# Designing a minibinder against CheD

The target is the probable chemoreceptor glutamine deamidase CheD from Nitrospirota.

Target sequence: MNIINVGVGDLAASIFPDILKTLLGSCVGVALYSPSDKVGGLIHIMLPKLTNGDMNRAKYANTGIPLLLSTLENGYGVDRSNLIAKIAGGANMFSFKKTAAPVFDIGTNNIAAVRYCLNHLEIPIVEEDVGANYGRRIEFYLESGKISIFGHNKQEVHI

Starting binder sequence: SNLTPEEEHDMLAQEDLLQILSVLEKPRKIVIVFSDPNVGRAFVEKISKLPYKVRVDGDEIEIERLN

Structure prediction before any mutation:
């Protein structure tokens, strides 16, 4: 059994009984899971869309979610029609002041981009714990497909 | 396996720093407010090591590119 930390702009794929974990603020954690294979992956999405030639495709929803999907397919032989998704994070950790601040809520934009990408790939989101204004520590158990979520106020939630 | 509250604040501030730097355009001055003041303080520590002009006024953090 391995415990694998998935950092900002990183992804990992594995099989039971491994545990994938991360800490999320306004980034969104996207968990893909095959219940029949007990295979899954976690990606830590930082921003909605690759626009600047950045070589790290895992940072962005539009490039990173397809990359995680192909990692599961090529590395573990997963049939994408068996995948479900669970998502967490996308909190409003900070706000911009002054009328000259053009940036939308990063967390809200990340959530929207993740939903758009998963819908396009026809992967159903079956559970979620997104938004609010606090950090989340998550643990994704590949044995069961369950995610334990620990909020900043020490509340534990399961999805 | 469990992080202290300080370690969690530091890691969250690092995430916020990476996101802010990714969207900050040059030359630019912005003012931000964090929902958690402990994350805000950790963020100030991190960005103060970088080539930005940083001023803290209450809960507002003003950041200006030096170039």

Every structure and outcome here comes from computer predictions judged at the interface, not from measurement.

1. What happens when the binder takes S1Q, L12T and S35T together? S1 grazes target K21, helical L12 rests against target L23 and G135, and loop residue S35 hydrogen-bonds to the backbone of target M93 and N133. The variant is predicted to bind worse, so the starting design remains the incumbent. T12 makes only faint contact, T35 loses the N133 bond, and binder Q19 loses its bond to target S26. Any of these losses could contribute.

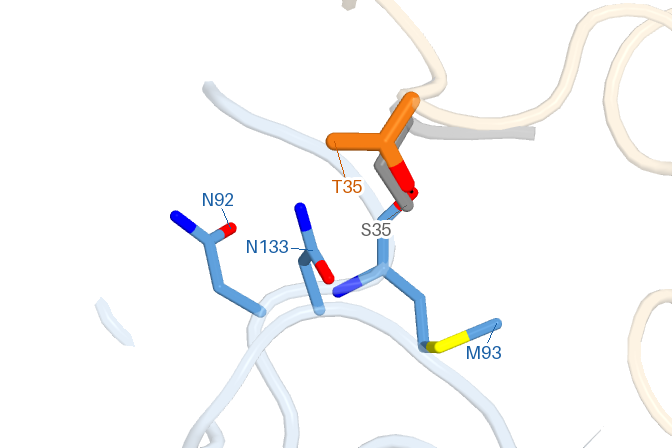
S35T beside target N92, M93 and N133, with the old side chain gray, the new one orange and target residues blue. The close-ups each come from a single predicted structure, whose polar contacts are dashed; the text counts only contacts that most of the models share.

2. How does V33T fare in the binder's first strand? V33 pairs its backbone with target S95 and leans on target K97. By the score, the variant is far inferior, and it cannot be placed reliably on the target. Threonine has nearly valine's shape, so the likely trouble is a hydroxyl where the strand needs a nonpolar group.

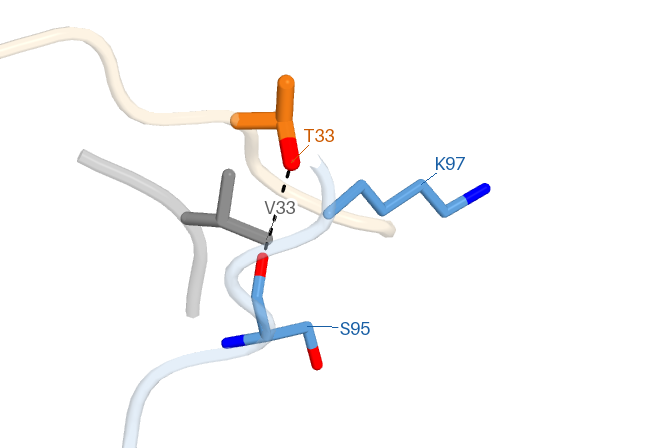
V33T with target S95 and K97.

3. What comes of combining P27V, I32V and E60D? Loop residue P27 has no consistent target contact, I32 in the first strand meets target F96, and E60 in the third strand just reaches target K97. This variant is predicted to bind far better and becomes the incumbent. V27 touches target F104, V32 keeps F96, D60 forms a salt bridge with K97, and binder V23 also gains F96. Both nonpolar contact and charge pairing plausibly help, though the swaps cannot be credited separately.

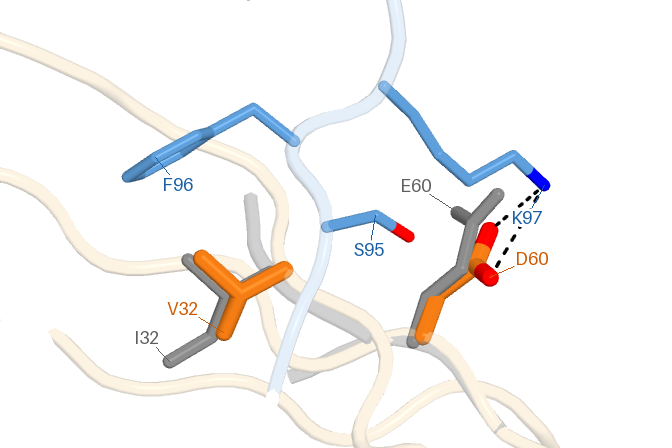
I32V and E60D with target S95, F96 and K97.

4. Does S22M matter, at a helix position where serine only brushes target L47? Predicted binding is about the same, and the incumbent stays. Methionine settles against L47, while binder E15 loses a hydrogen bond to the backbone of target S26, so the two effects may cancel.

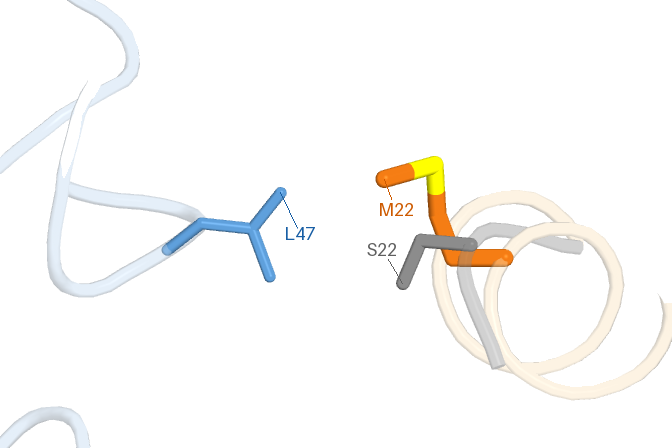
S22M with target L47.

5. What does reversing a charge with D16K do? D16 lies on the binder's helix, against target F94. The variant is predicted to bind far worse, and no dependable model of the complex emerges. Lysine's length or positive charge may be hard to accommodate beside the aromatic ring, but there are no contacts to confirm either idea.

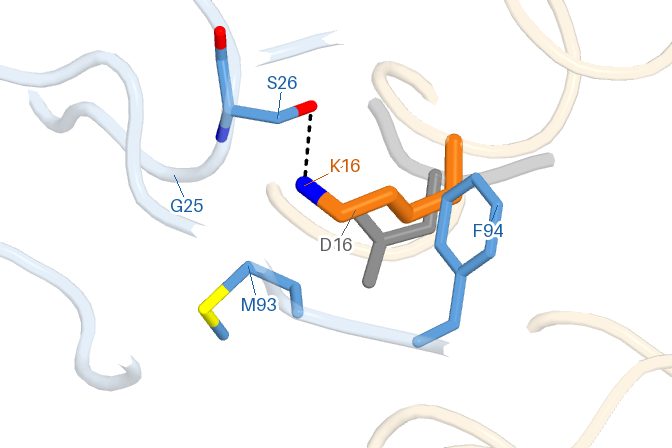
D16K with target G25, S26, M93 and F94.

6. How does the binder respond to E8Q, I20D and F34Y? E8 touches target L23 and forms a salt bridge with target R137, while helical I20 and strand residue F34 both contact target F94. The result is far inferior by the score, with no trustworthy bound arrangement. Placing a carboxylate against F94 is a plausible cause, although neutralizing E8 or adding tyrosine's hydroxyl could also be costly.

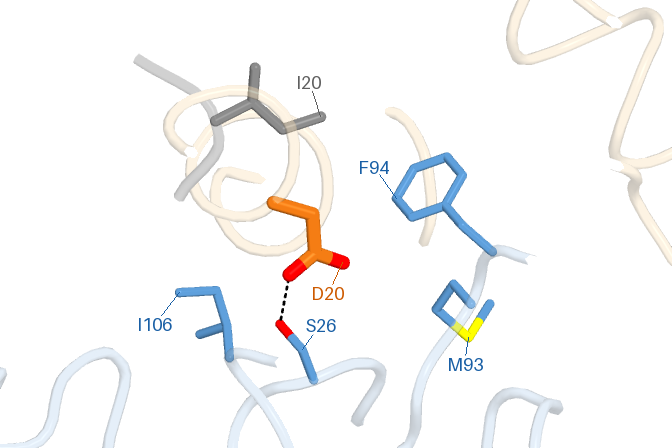
I20D with target S26, M93, F94 and I106.

7. What about V31T, where the strand's valine both lies against target K97 and pairs with its backbone? The score is essentially level, and the swap is not kept. Threonine preserves both interactions; elsewhere, binder L18 gains target V8 and binder V23 loses target F104. The same chemical change has very different effects at positions 31 and 33, perhaps because 31 is more exposed to water.

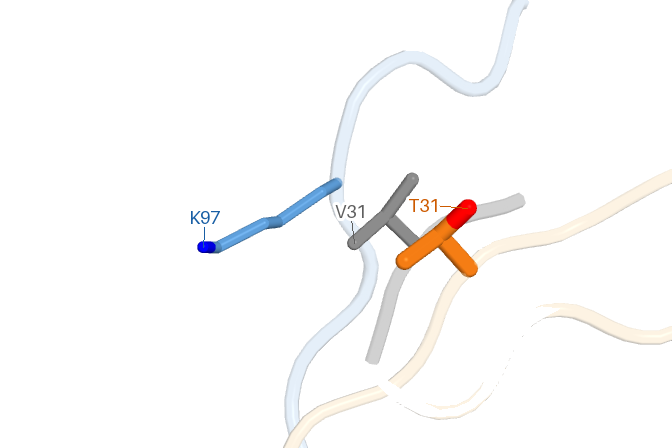
V31T with target K97.

8. How does I30M play out, given that this strand isoleucine sits against target F96? The variant is predicted to bind worse than the incumbent. Methionine still touches F96, so the contacts alone do not explain the drop. Its flexible chain may offer the ring a less settled surface than isoleucine does.

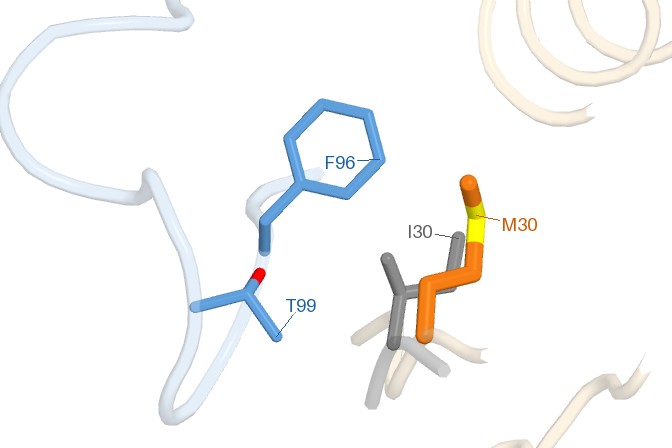
I30M with target F96 and T99.

9. What follows from L12V alone? L12 extends from the helix to target L23 and G135. This variant is far inferior by the score. Valine touches target L23 and L24 but loses G135, and binder E15 and S35 lose hydrogen bonds to the backbones of target S26 and N133, respectively. Like the threonine in variant 1, valine is shorter than leucine and branches next to the backbone, which suggests that this site needs leucine's reach or its greater ease in a helix.

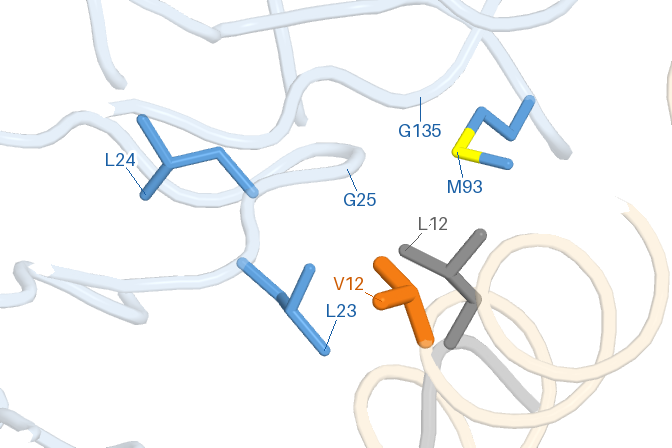
L12V with target L23, L24, G25, M93 and G135.

10. Does K29R make a difference, at a strand position with no lasting target contact? Predicted binding hardly changes, and the incumbent holds. Arginine finds no steady partner either, as might be expected when one long, positive side chain replaces another outside the contact surface.

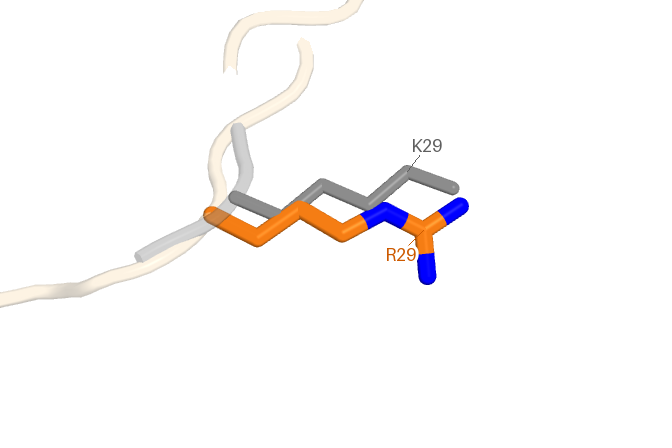
K29R, with no target residue near enough to be drawn.

11. What is the effect of M11I, where the helix's methionine rests on target L23? The variant is roughly equal by the score, so M11 stays. Isoleucine keeps the L23 contact, suggesting that position 11 is less particular about side-chain shape than its neighbor, position 12.

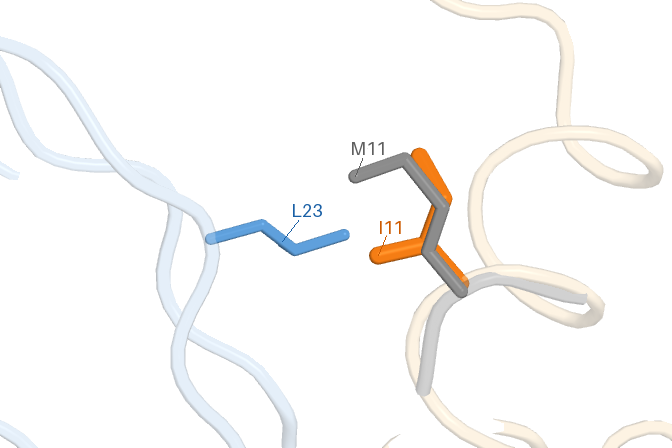
M11I with target L23.

12. How do N2L, M11F and V32A behave together? Loop residue N2 skims target R137, M11 contacts target L23, and V32 contacts target F96. The combination is predicted to bind worse. L2 only grazes target K21 and R137, F11 adds target V8 and H44, and A32 scarcely reaches target S95 and F96. Weaker packing around F96 is a reasonable suspect, but the bulky F11 could also fit poorly despite its extra contacts.

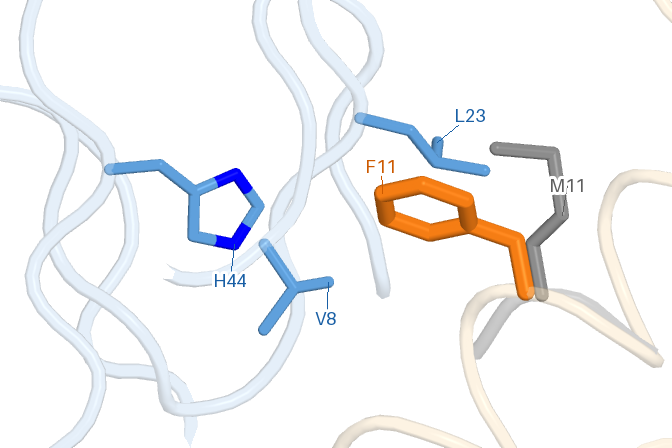
M11F with target V8, L23 and H44.

13. Where does L18A lead, when the incumbent's helical L18 lies against target M46? By the score, the variant is inferior. Alanine makes only glancing contact with target M46 and L47, although binder Q19 now reaches L47. The larger leucine probably covers nonpolar surface that a methyl group cannot.

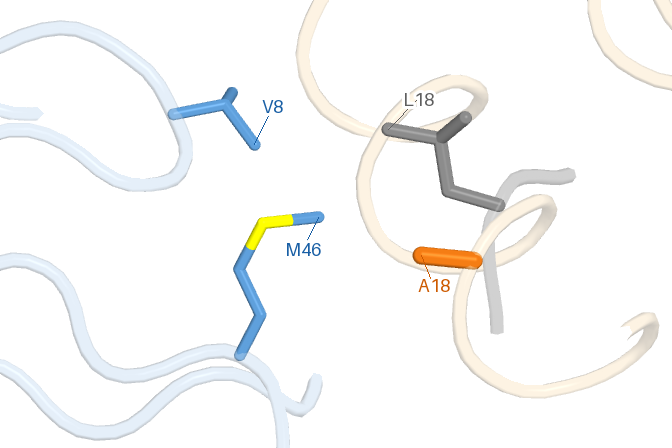
L18A with target V8 and M46.

14. What does I30F do at the strand position where isoleucine meets target F96? The variant is superior by the score and becomes the incumbent. F30 retains F96, binder I20 and L24 now touch that ring too, and binder V31 gains target K98. Meanwhile, binder E15, L18 and V23 lose their packing against target G25, M46 and F96, respectively. A broad, rigid ring may organize the pocket around F96 better than isoleucine or flexible methionine.

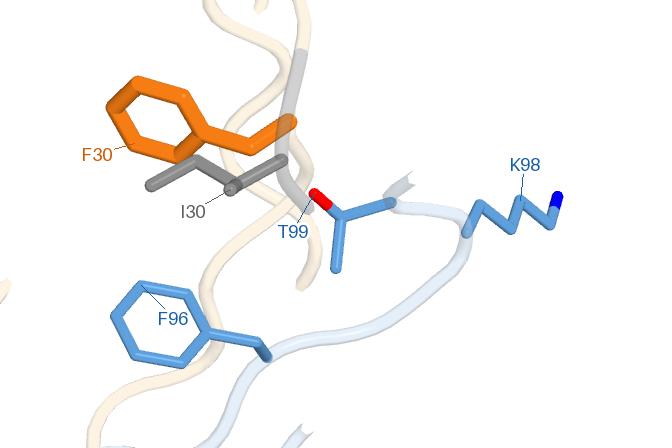
I30F with target F96, K98 and T99.

15. How does a variant with E8T, K26V and F30I compare? E8 contacts target L23 and pairs with target R137, loop residue K26 has no regular partner, and F30 meets target F96. It is predicted to bind worse than the incumbent. T8 keeps L23 but loses the salt bridge, and V26 remains unengaged. I30 still touches F96, but binder I20 and L24 no longer do. Undoing the previous swap probably explains some of the decline, leaving the salt bridge's share unclear.

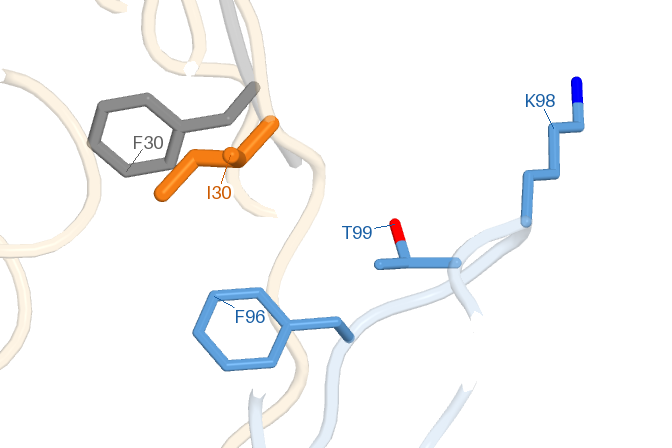
F30I with target F96, K98 and T99.

16. What happens with S22F, which puts a ring where serine lightly touches target L47? The score shows little difference, and the incumbent is retained. F22 lies against L47, and binder L18 and V23 regain target M46 and F96, but binder I20, L24 and V32 lose F96. As with methionine here, a fuller L47 contact appears to be offset elsewhere.

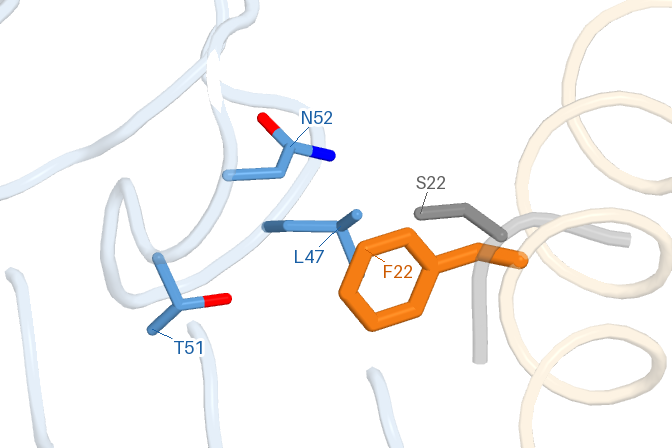
S22F with target L47, T51 and N52.

17. How does D16S turn out, where the helix's aspartate sits against target F94? The variant is predicted to bind better and takes over as the incumbent. Serine keeps F94, while binder E15 and L18 gain packing against target G25 and V8, respectively. Taken with the lysine result, this suggests that a small, uncharged residue lets the helix seat more comfortably than either charged one.

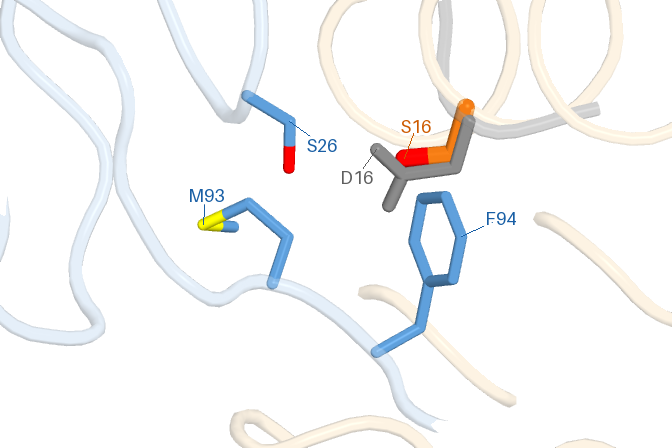
D16S with target S26, M93 and F94.

The best design overall is variant 17, which carries D16S, P27V, I30F, I32V and E60D and is predicted to bind far better than the start.

Final binder sequence: SNLTPEEEHDMLAQESLLQILSVLEKVRKFVVVFSDPNVGRAFVEKISKLPYKVRVDGDDIEIERLN

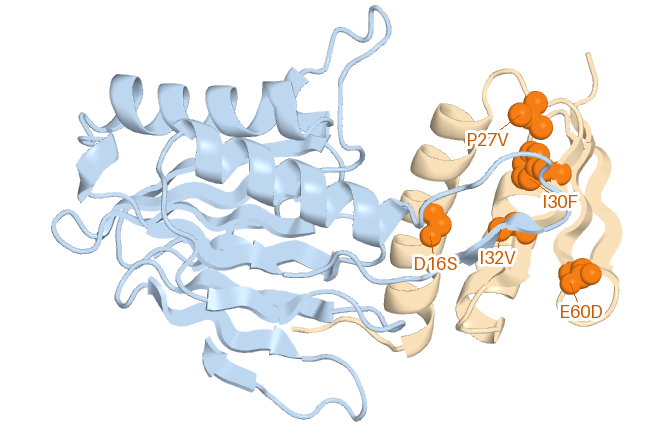
The final complex, with the target pale blue, the binder pale orange and side chains that differ from the start as orange spheres.

For this target, the predictions favor a binder that pairs a strand with the target's backbone and surrounds target F94 and F96 with mostly nonpolar side chains. Binder V31, V33 and S35 supply the backbone bonds to target K97, S95 and M93. Binder I20, L24, F30, V32 and F34 enclose the two rings, with phenylalanine the best residue tried at 30 and small, neutral serine the best at nearby 16. V27, V32 and D60 are favored as a group, with D60 providing a negative charge opposite target K97.

Along the binder's helix, the predictions favor leucine at 12, facing target L23 and G135, and leucine at 18, near target V8 and M46. Position 11 accepts methionine or isoleucine. The modelled polar anchors are binder E8 with target R137, E15 with target H44 and the G25 to C27 backbone, and Q19 with the backbone of target M46, although no variant tests any of them alone.

The predictions argue against shortening either of those leucines, or placing lysine at 16, methionine at 30 or threonine at 33. Aspartate at 20, alanine at 32 and removal of the charge at 8 also look risky, but appear only alongside other swaps. Enlarging residue 22 adds a contact without improving predicted binding, so a new contact is worth judging together with what shifts around it.